The target was the Tse2 ADP-ribosyltransferase toxin domain-containing protein from Cyanophyceae.

Target sequence: MPETPVPLYRQGNANSPRMDNVRDRDVDIYDYSGEKWVETFSNGISTFESPKLGRNWWRIDAGIQIPDSIILINDKNDHWGWRPAYTMRLLEYQELLKQVSIHFVRFN

Starting minibinder sequence: MLKFRRREPRRELSPAKIELQQDMFVDFAQSGPKGRRRAVKLLRSFYDFQGAELTEEEAEELYEEEYRRFVLQ

Predicted complex (target, then binder):
């Protein structure tokens, strides 16, 4: 199973890295058959190889198993996107991101 | 014959997800130009999950084949 290749950082709030706070700017979201769906070929949820300015940065270590239905990809510079591995329900994607979120630890 | 870039195999989709993907394809393919674009991306995503990295152009070619098989019957 793929693992996080390097430590990654995400600014969240005091209580979480907010990995499951999925918005239209993160992924394409559309309606089908009464439910919200997300497309694969998008930026995904953002993380970075180093924290930036400000507080509430959270850190996930290298070597953490990534859910099979999530792709973690270095798409530019120090940016790593956590995108769905295939078209899926928004709720399914959010649940997978919650599973990842538990491995983040408060950095500052 | 299409030649795809391959990676290590990813997990197989469950039969239920395969059936759902096929239903979505048929619905999207019959829903105008926006639907076509969704259907192409849908195919591309499931192939990518299985380790086949399709370009957008390759996915469009696959779409035409899948359309003939599953929509035009």
């Amino acid at each position: 199973m793929p693992e996080t290749p390097v430590p990654l950082y995400r600014q969240g709030n005091a209580n979480s890295p907010r990995m499951d706070n999925v918005r239209d700017r993160d992924v394409d979201i559309y309606d089908y058959s009464g439910e919200k769906w997300v497309e694969t070929f998008s930026n995904g949820i953002s993380t970075f190889e180093s924290p930036k300015l400000g507080r509430n940065w959270w850190r996930i270590d290298a070597g953490i198993q990534i859910p099979d239905s999530i792709i973690l990809i270095n798409d530019k510079n120090d940016h790593w996107g956590w995108r769905p591995a295939y078209t899926m329900r928004l709720l399914e994607y959010q649940e997978l991101l919650k599973q990842v979120s538990i491995h983040f630890v408060r950095f500052n | 014959m299409l030649k795809f870039r391959r990676r290590e195999p990813r997990r197989e989709l469950s039969p239920a997800k395969i059936e759902l993907q096929q239903d979505m394809f048929v619905d999207f393919a019959q829903s105008g130009p926006k639907g076509r674009r969704r259907a192409v991306k849908l195919l591309r995503s499931f192939y990518d999950f299985q380790g086949a990295e399709l370009t957008e152009e390759e996915a469009e070619e696959l779409y035409e084949e899948e359309y003939r098989r599953f929509v035009l019957q």

All structures and outcomes here were computed rather than measured, with each substitution's effect inferred from how a structure prediction model rated the interface.

## Candidate 1: K41Y

K41Y, in the binder's second helix, left predicted binding essentially unchanged from the starting design, the first reference. The lysine had formed a salt bridge with target E39. Tyrosine gave that up but still lay against E39, and binder S45 gained a hydrogen bond to target T87. The charge pair appeared dispensable.

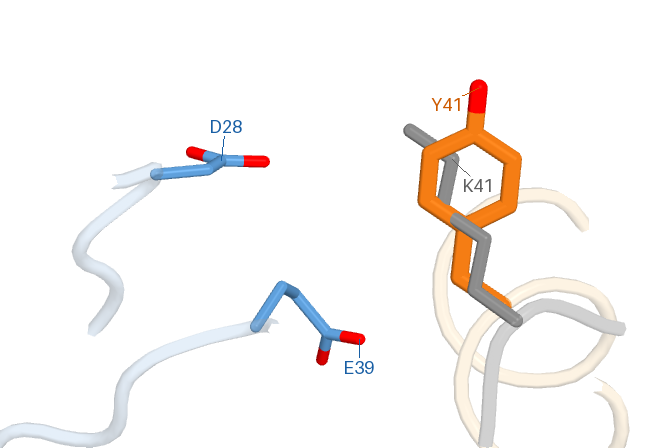
K41Y near target D28 and E39, with the old side chain in gray, the new one in orange and target residues in blue. The close-ups each come from a single predicted structure, whose polar contacts are dashed; the text follows the consensus of the predictions, so the two can differ.

## Candidate 2: F28E

Predicted affinity fell sharply with F28E in helix 1. The phenylalanine had rested against target Y30 and Y32, whereas the glutamate variant could not be placed reliably. A charged group was probably costly to bury beside those rings.

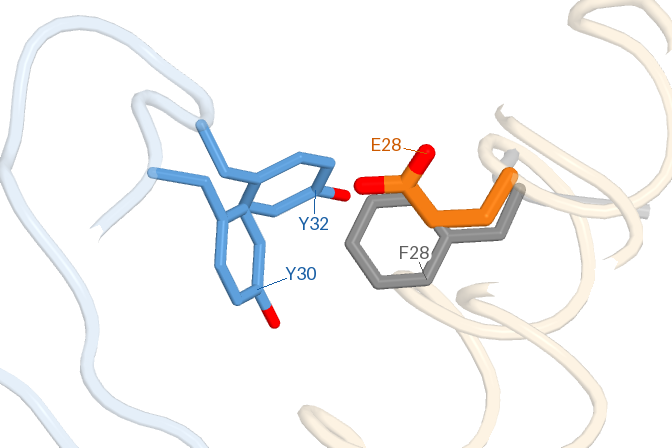
F28E beside target Y30 and Y32.

## Candidate 3: D27M

D27M, also in helix 1, made a much poorer predicted binder. Aspartate had both touched target Y32 and hydrogen-bonded to it, and with methionine the binding mode became uncertain. Losing a short, strong hydrogen-bond acceptor was a plausible cause.

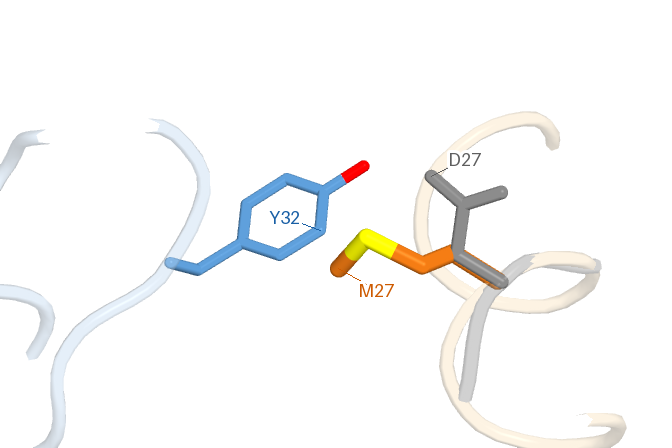
D27M laid onto the reference pose, with target Y32.

## Candidate 4: F28V

The predicted effect of F28V was strongly negative. No dependable arrangement replaced the one in which F28 met target Y30 and Y32. Since valine is nonpolar, hydrophobicity alone seemed insufficient, and its short, β-branched shape may have suited this helical site poorly.

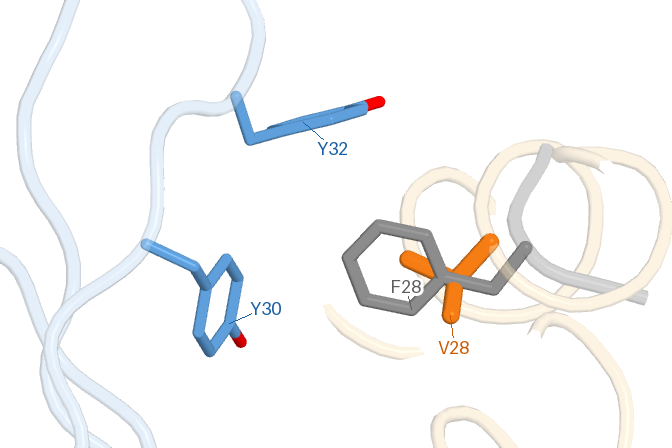
F28V superimposed on the reference pose, with target Y30 and Y32.

## Candidate 5: R38Y

With R38Y in helix 2, predicted affinity decreased. Arginine had lain against target Y30, and the tyrosine variant had no well-defined docking. A rigid, neutral ring may have been a poor replacement for a flexible cation near Y30 and the target's acidic residues.

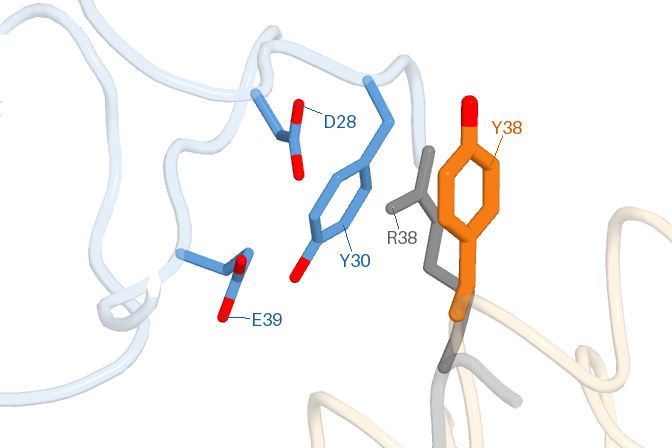
R38Y with target D28, Y30 and E39.

## Candidate 6: L13I

L13I, in the loop before helix 1, made little difference to predicted binding. Leucine's contact with target Y86 disappeared, while binder S45 picked up a hydrogen bond to target T87. Either the loop contact mattered little or the two changes offset each other.

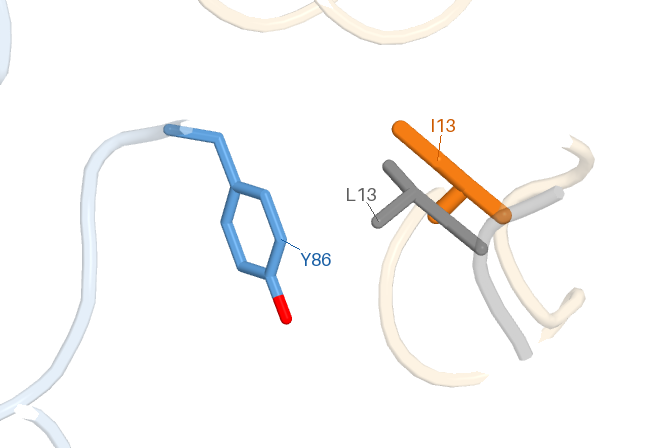
L13I next to target Y86.

## Candidate 7: F28Y

F28Y greatly reduced predicted binding. It only added a hydroxyl to the ring that had touched target Y30 and Y32, yet the complex was no longer modelled with confidence. The site may have tolerated neither extra polarity nor extra length.

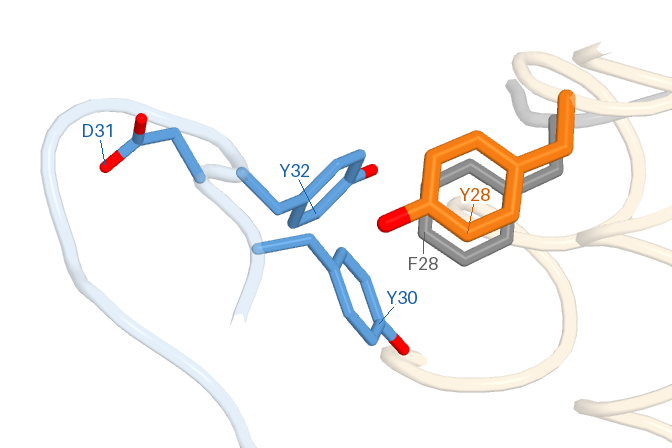
F28Y alongside target Y30, D31 and Y32.

## Candidate 8: K41N

Predicted affinity held roughly level with K41N. Asparagine replaced the salt bridge to target E39 with a hydrogen bond and touched both E39 and target F41, while binder S45 lost contact with target T40. Again, a neutral side chain seemed adequate.

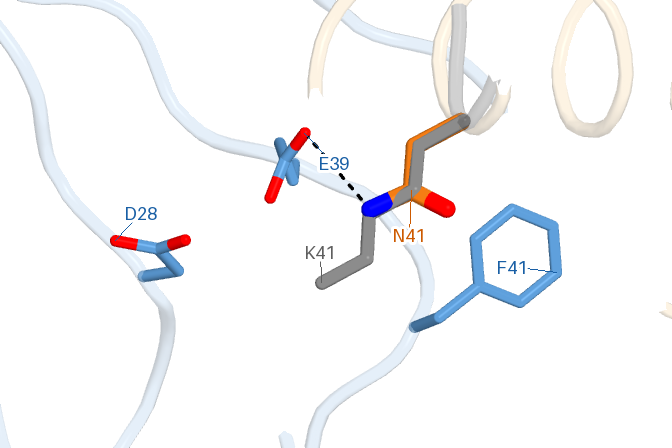
K41N among target D28, E39 and F41.

## Candidate 9: K41D

K41D gave a poorer predicted binder. Where lysine had paired with target E39, aspartate left the binder's placement in doubt. Because both neutral replacements had been tolerated, repulsion from E39 and possibly target D28 was a likelier cause than the missing salt bridge.

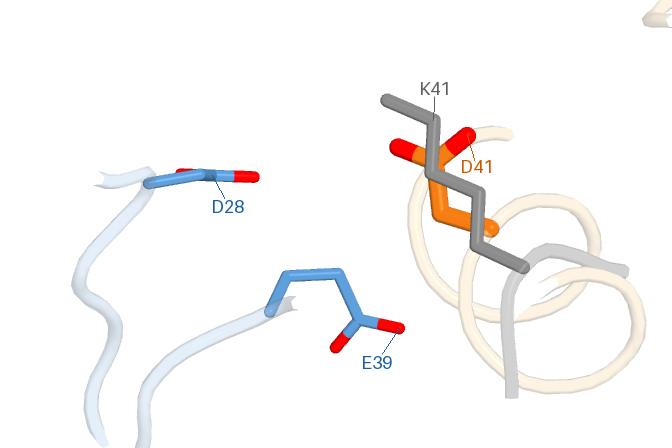
K41D near target D28 and E39.

## Candidate 10: F46I

Predicted affinity rose with F46I in helix 2, and this candidate replaced the starting design as the reference. Neither side chain touched the target consistently, and the only contact change was that binder K17 came away from target Y86. The contacts did not explain the gain, though altered packing within the binder was a possibility.

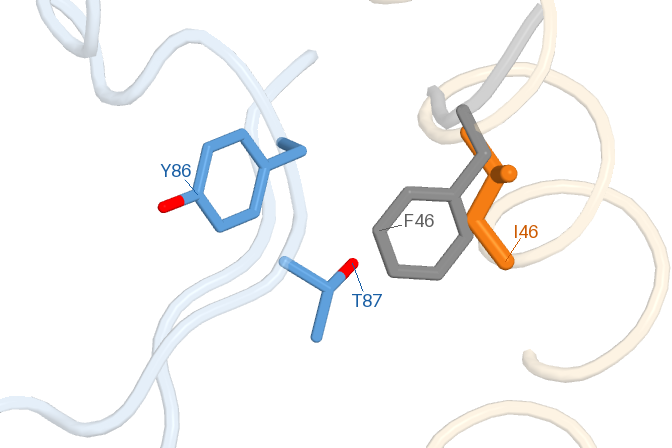
F46I with target Y86 and T87.

## Candidate 11: F28I

On the new reference, F28I had a negative predicted effect. Isoleucine still reached target Y30 and Y32, as phenylalanine had, so no lost partner accounted for it. Like valine, it branches at the β-carbon, which may have been unfavorable within the helix.

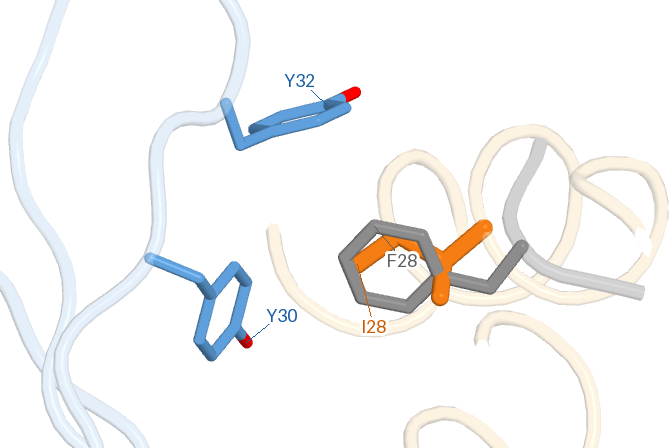
F28I beside target Y30 and Y32.

## Candidate 12: F28L

F28L improved predicted binding and joined F46I in the reference. Leucine only grazed target Y30 and Y32, where phenylalanine had sat firmly, but binder M24 gained contact with Y30. A smaller nonpolar residue that favors helices may have let M24 settle closer, without the β-branching of valine and isoleucine or the polarity of glutamate and tyrosine.

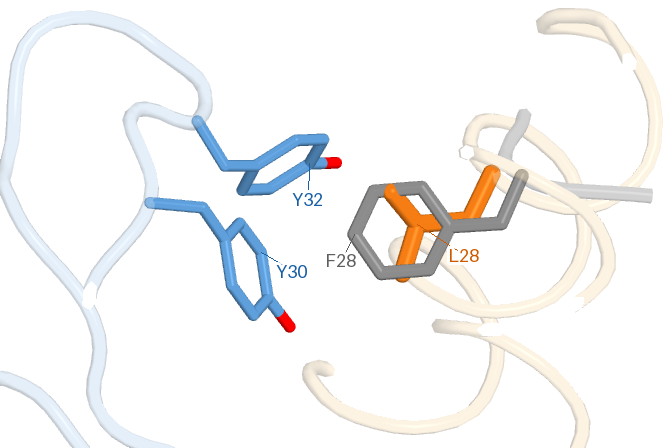
F28L beside target Y30 and Y32.

## Candidate 13: S45D

S45D, in helix 2, caused a large decrease in predicted affinity. Serine had nestled against target F41 and Y86 and hydrogen-bonded to the backbone of T87. The aspartate variant found no convincing fit, perhaps because a larger, charged group unable to donate a hydrogen bond did not suit that space.

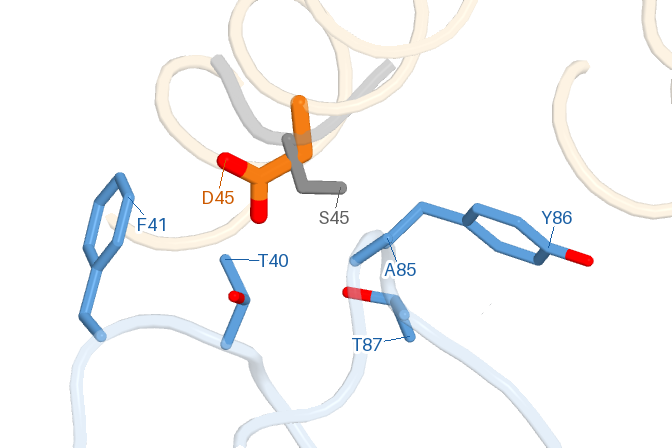
S45D among target T40, F41, A85, Y86 and T87.

## Candidate 14: R11G

R11G, in the loop before helix 1, increased predicted affinity greatly and was carried forward. In the reference, arginine had hydrogen-bonded to the backbone of target D68. Glycine made no lasting contact, but binder R10 now lay against target I71, and binder Q21 lost a hydrogen bond to the backbone of target T87. Glycine's backbone freedom may have allowed the loop a more favorable path.

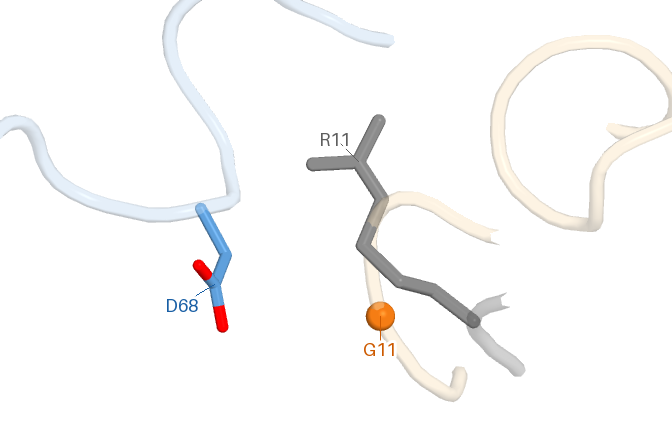
R11G near target D68.

## Candidate 15: K17H

Predicted binding was reduced by K17H in helix 1. In this reference, lysine touched target Y86 and formed a salt bridge with target E92. Histidine, shorter and mostly neutral, kept only the Y86 contact. A new salt bridge between binder R38 and target D28 apparently did not compensate.

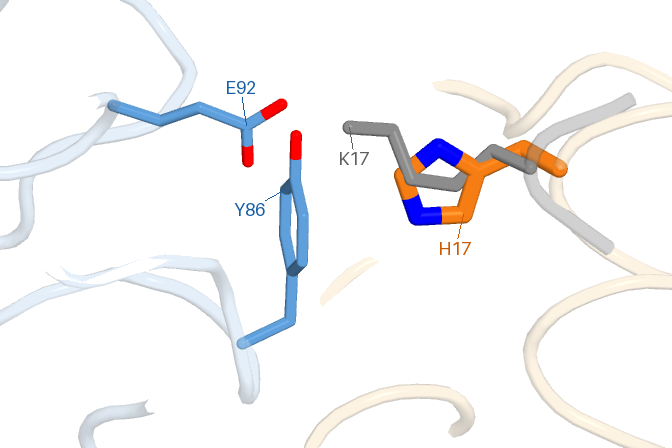
K17H with target Y86 and E92.

## Candidate 16: F49I

F49I, in helix 2, was a far poorer predicted binder. Phenylalanine had covered target A85 and Y86, whereas isoleucine reached only Y86. Binder K41 also slipped from a salt bridge to simple contact with target E39 and left target F41, although binder Q21 regained its hydrogen bond to the target T87 backbone. The large ring may have helped seat the whole helix.

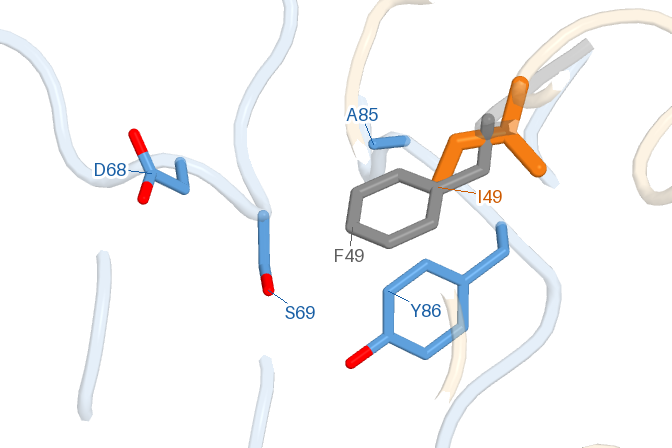
F49I with target D68, S69, A85 and Y86.

## Candidate 17: Y63F

The predicted effect of Y63F in helix 3 was negligible, so the reference kept tyrosine. Neither residue made steady contact with the target, consistent with the hydroxyl playing no part in the interface.

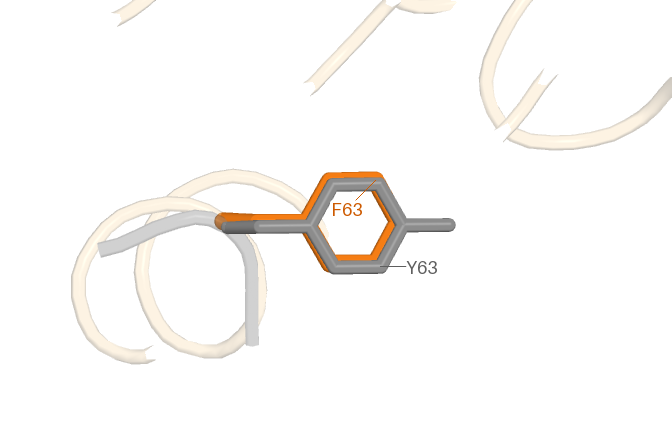
Y63F, with no target residue close enough to draw.

## What the predictions favored

The best design was candidate 14, carrying R11G/F28L/F46I. It was a far better predicted binder than the starting design, and its interface was modelled with confidence.

Final sequence: MLKFRRREPRGELSPAKIELQQDMFVDLAQSGPKGRRRAVKLLRSIYDFQGAELTEEEAEELYEEEYRRFVLQ

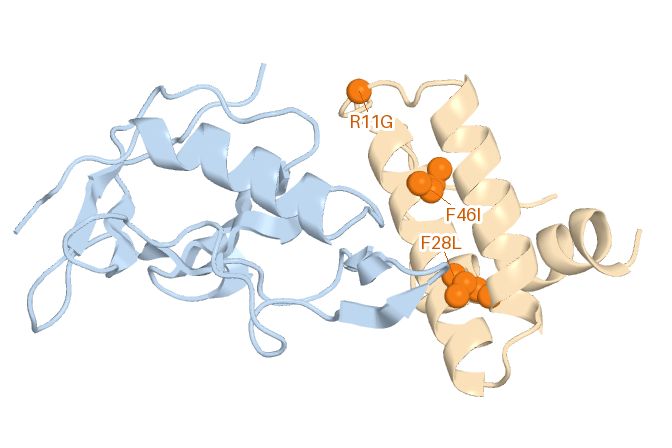
The final complex, with the target in pale blue, the binder in pale orange and the R11G/F28L/F46I positions as orange spheres.

Along helix 1, the predictions favored nonpolar side chains against the target's aromatic strand residues, with binder L20 on W37 and binder M24 on Y30, Y32 and W37. They also favored two polar links, from binder D27 to target Y32 and from binder K17 to target E92. At binder position 28, leucine ranked first and phenylalanine next.

Along helix 2, they favored a small hydrogen-bonding serine at 45 beside the target T87 backbone, a large ring at 49 over target A85 and Y86, and arginine at 38 against target Y30. Binder L42 and R44 met target T87 and F41 respectively but, like L20 and M24, were never varied. Binder position 41 accepted lysine, asparagine or tyrosine. Glycine at 11 and isoleucine at 46 were preferred even without steady target contacts of their own.

By these predictions, the things to avoid in the binder were acidic residues at 28, 41 or 45, β-branching or tyrosine at 28, methionine at 27, histidine at 17, tyrosine at 38 and isoleucine at 49.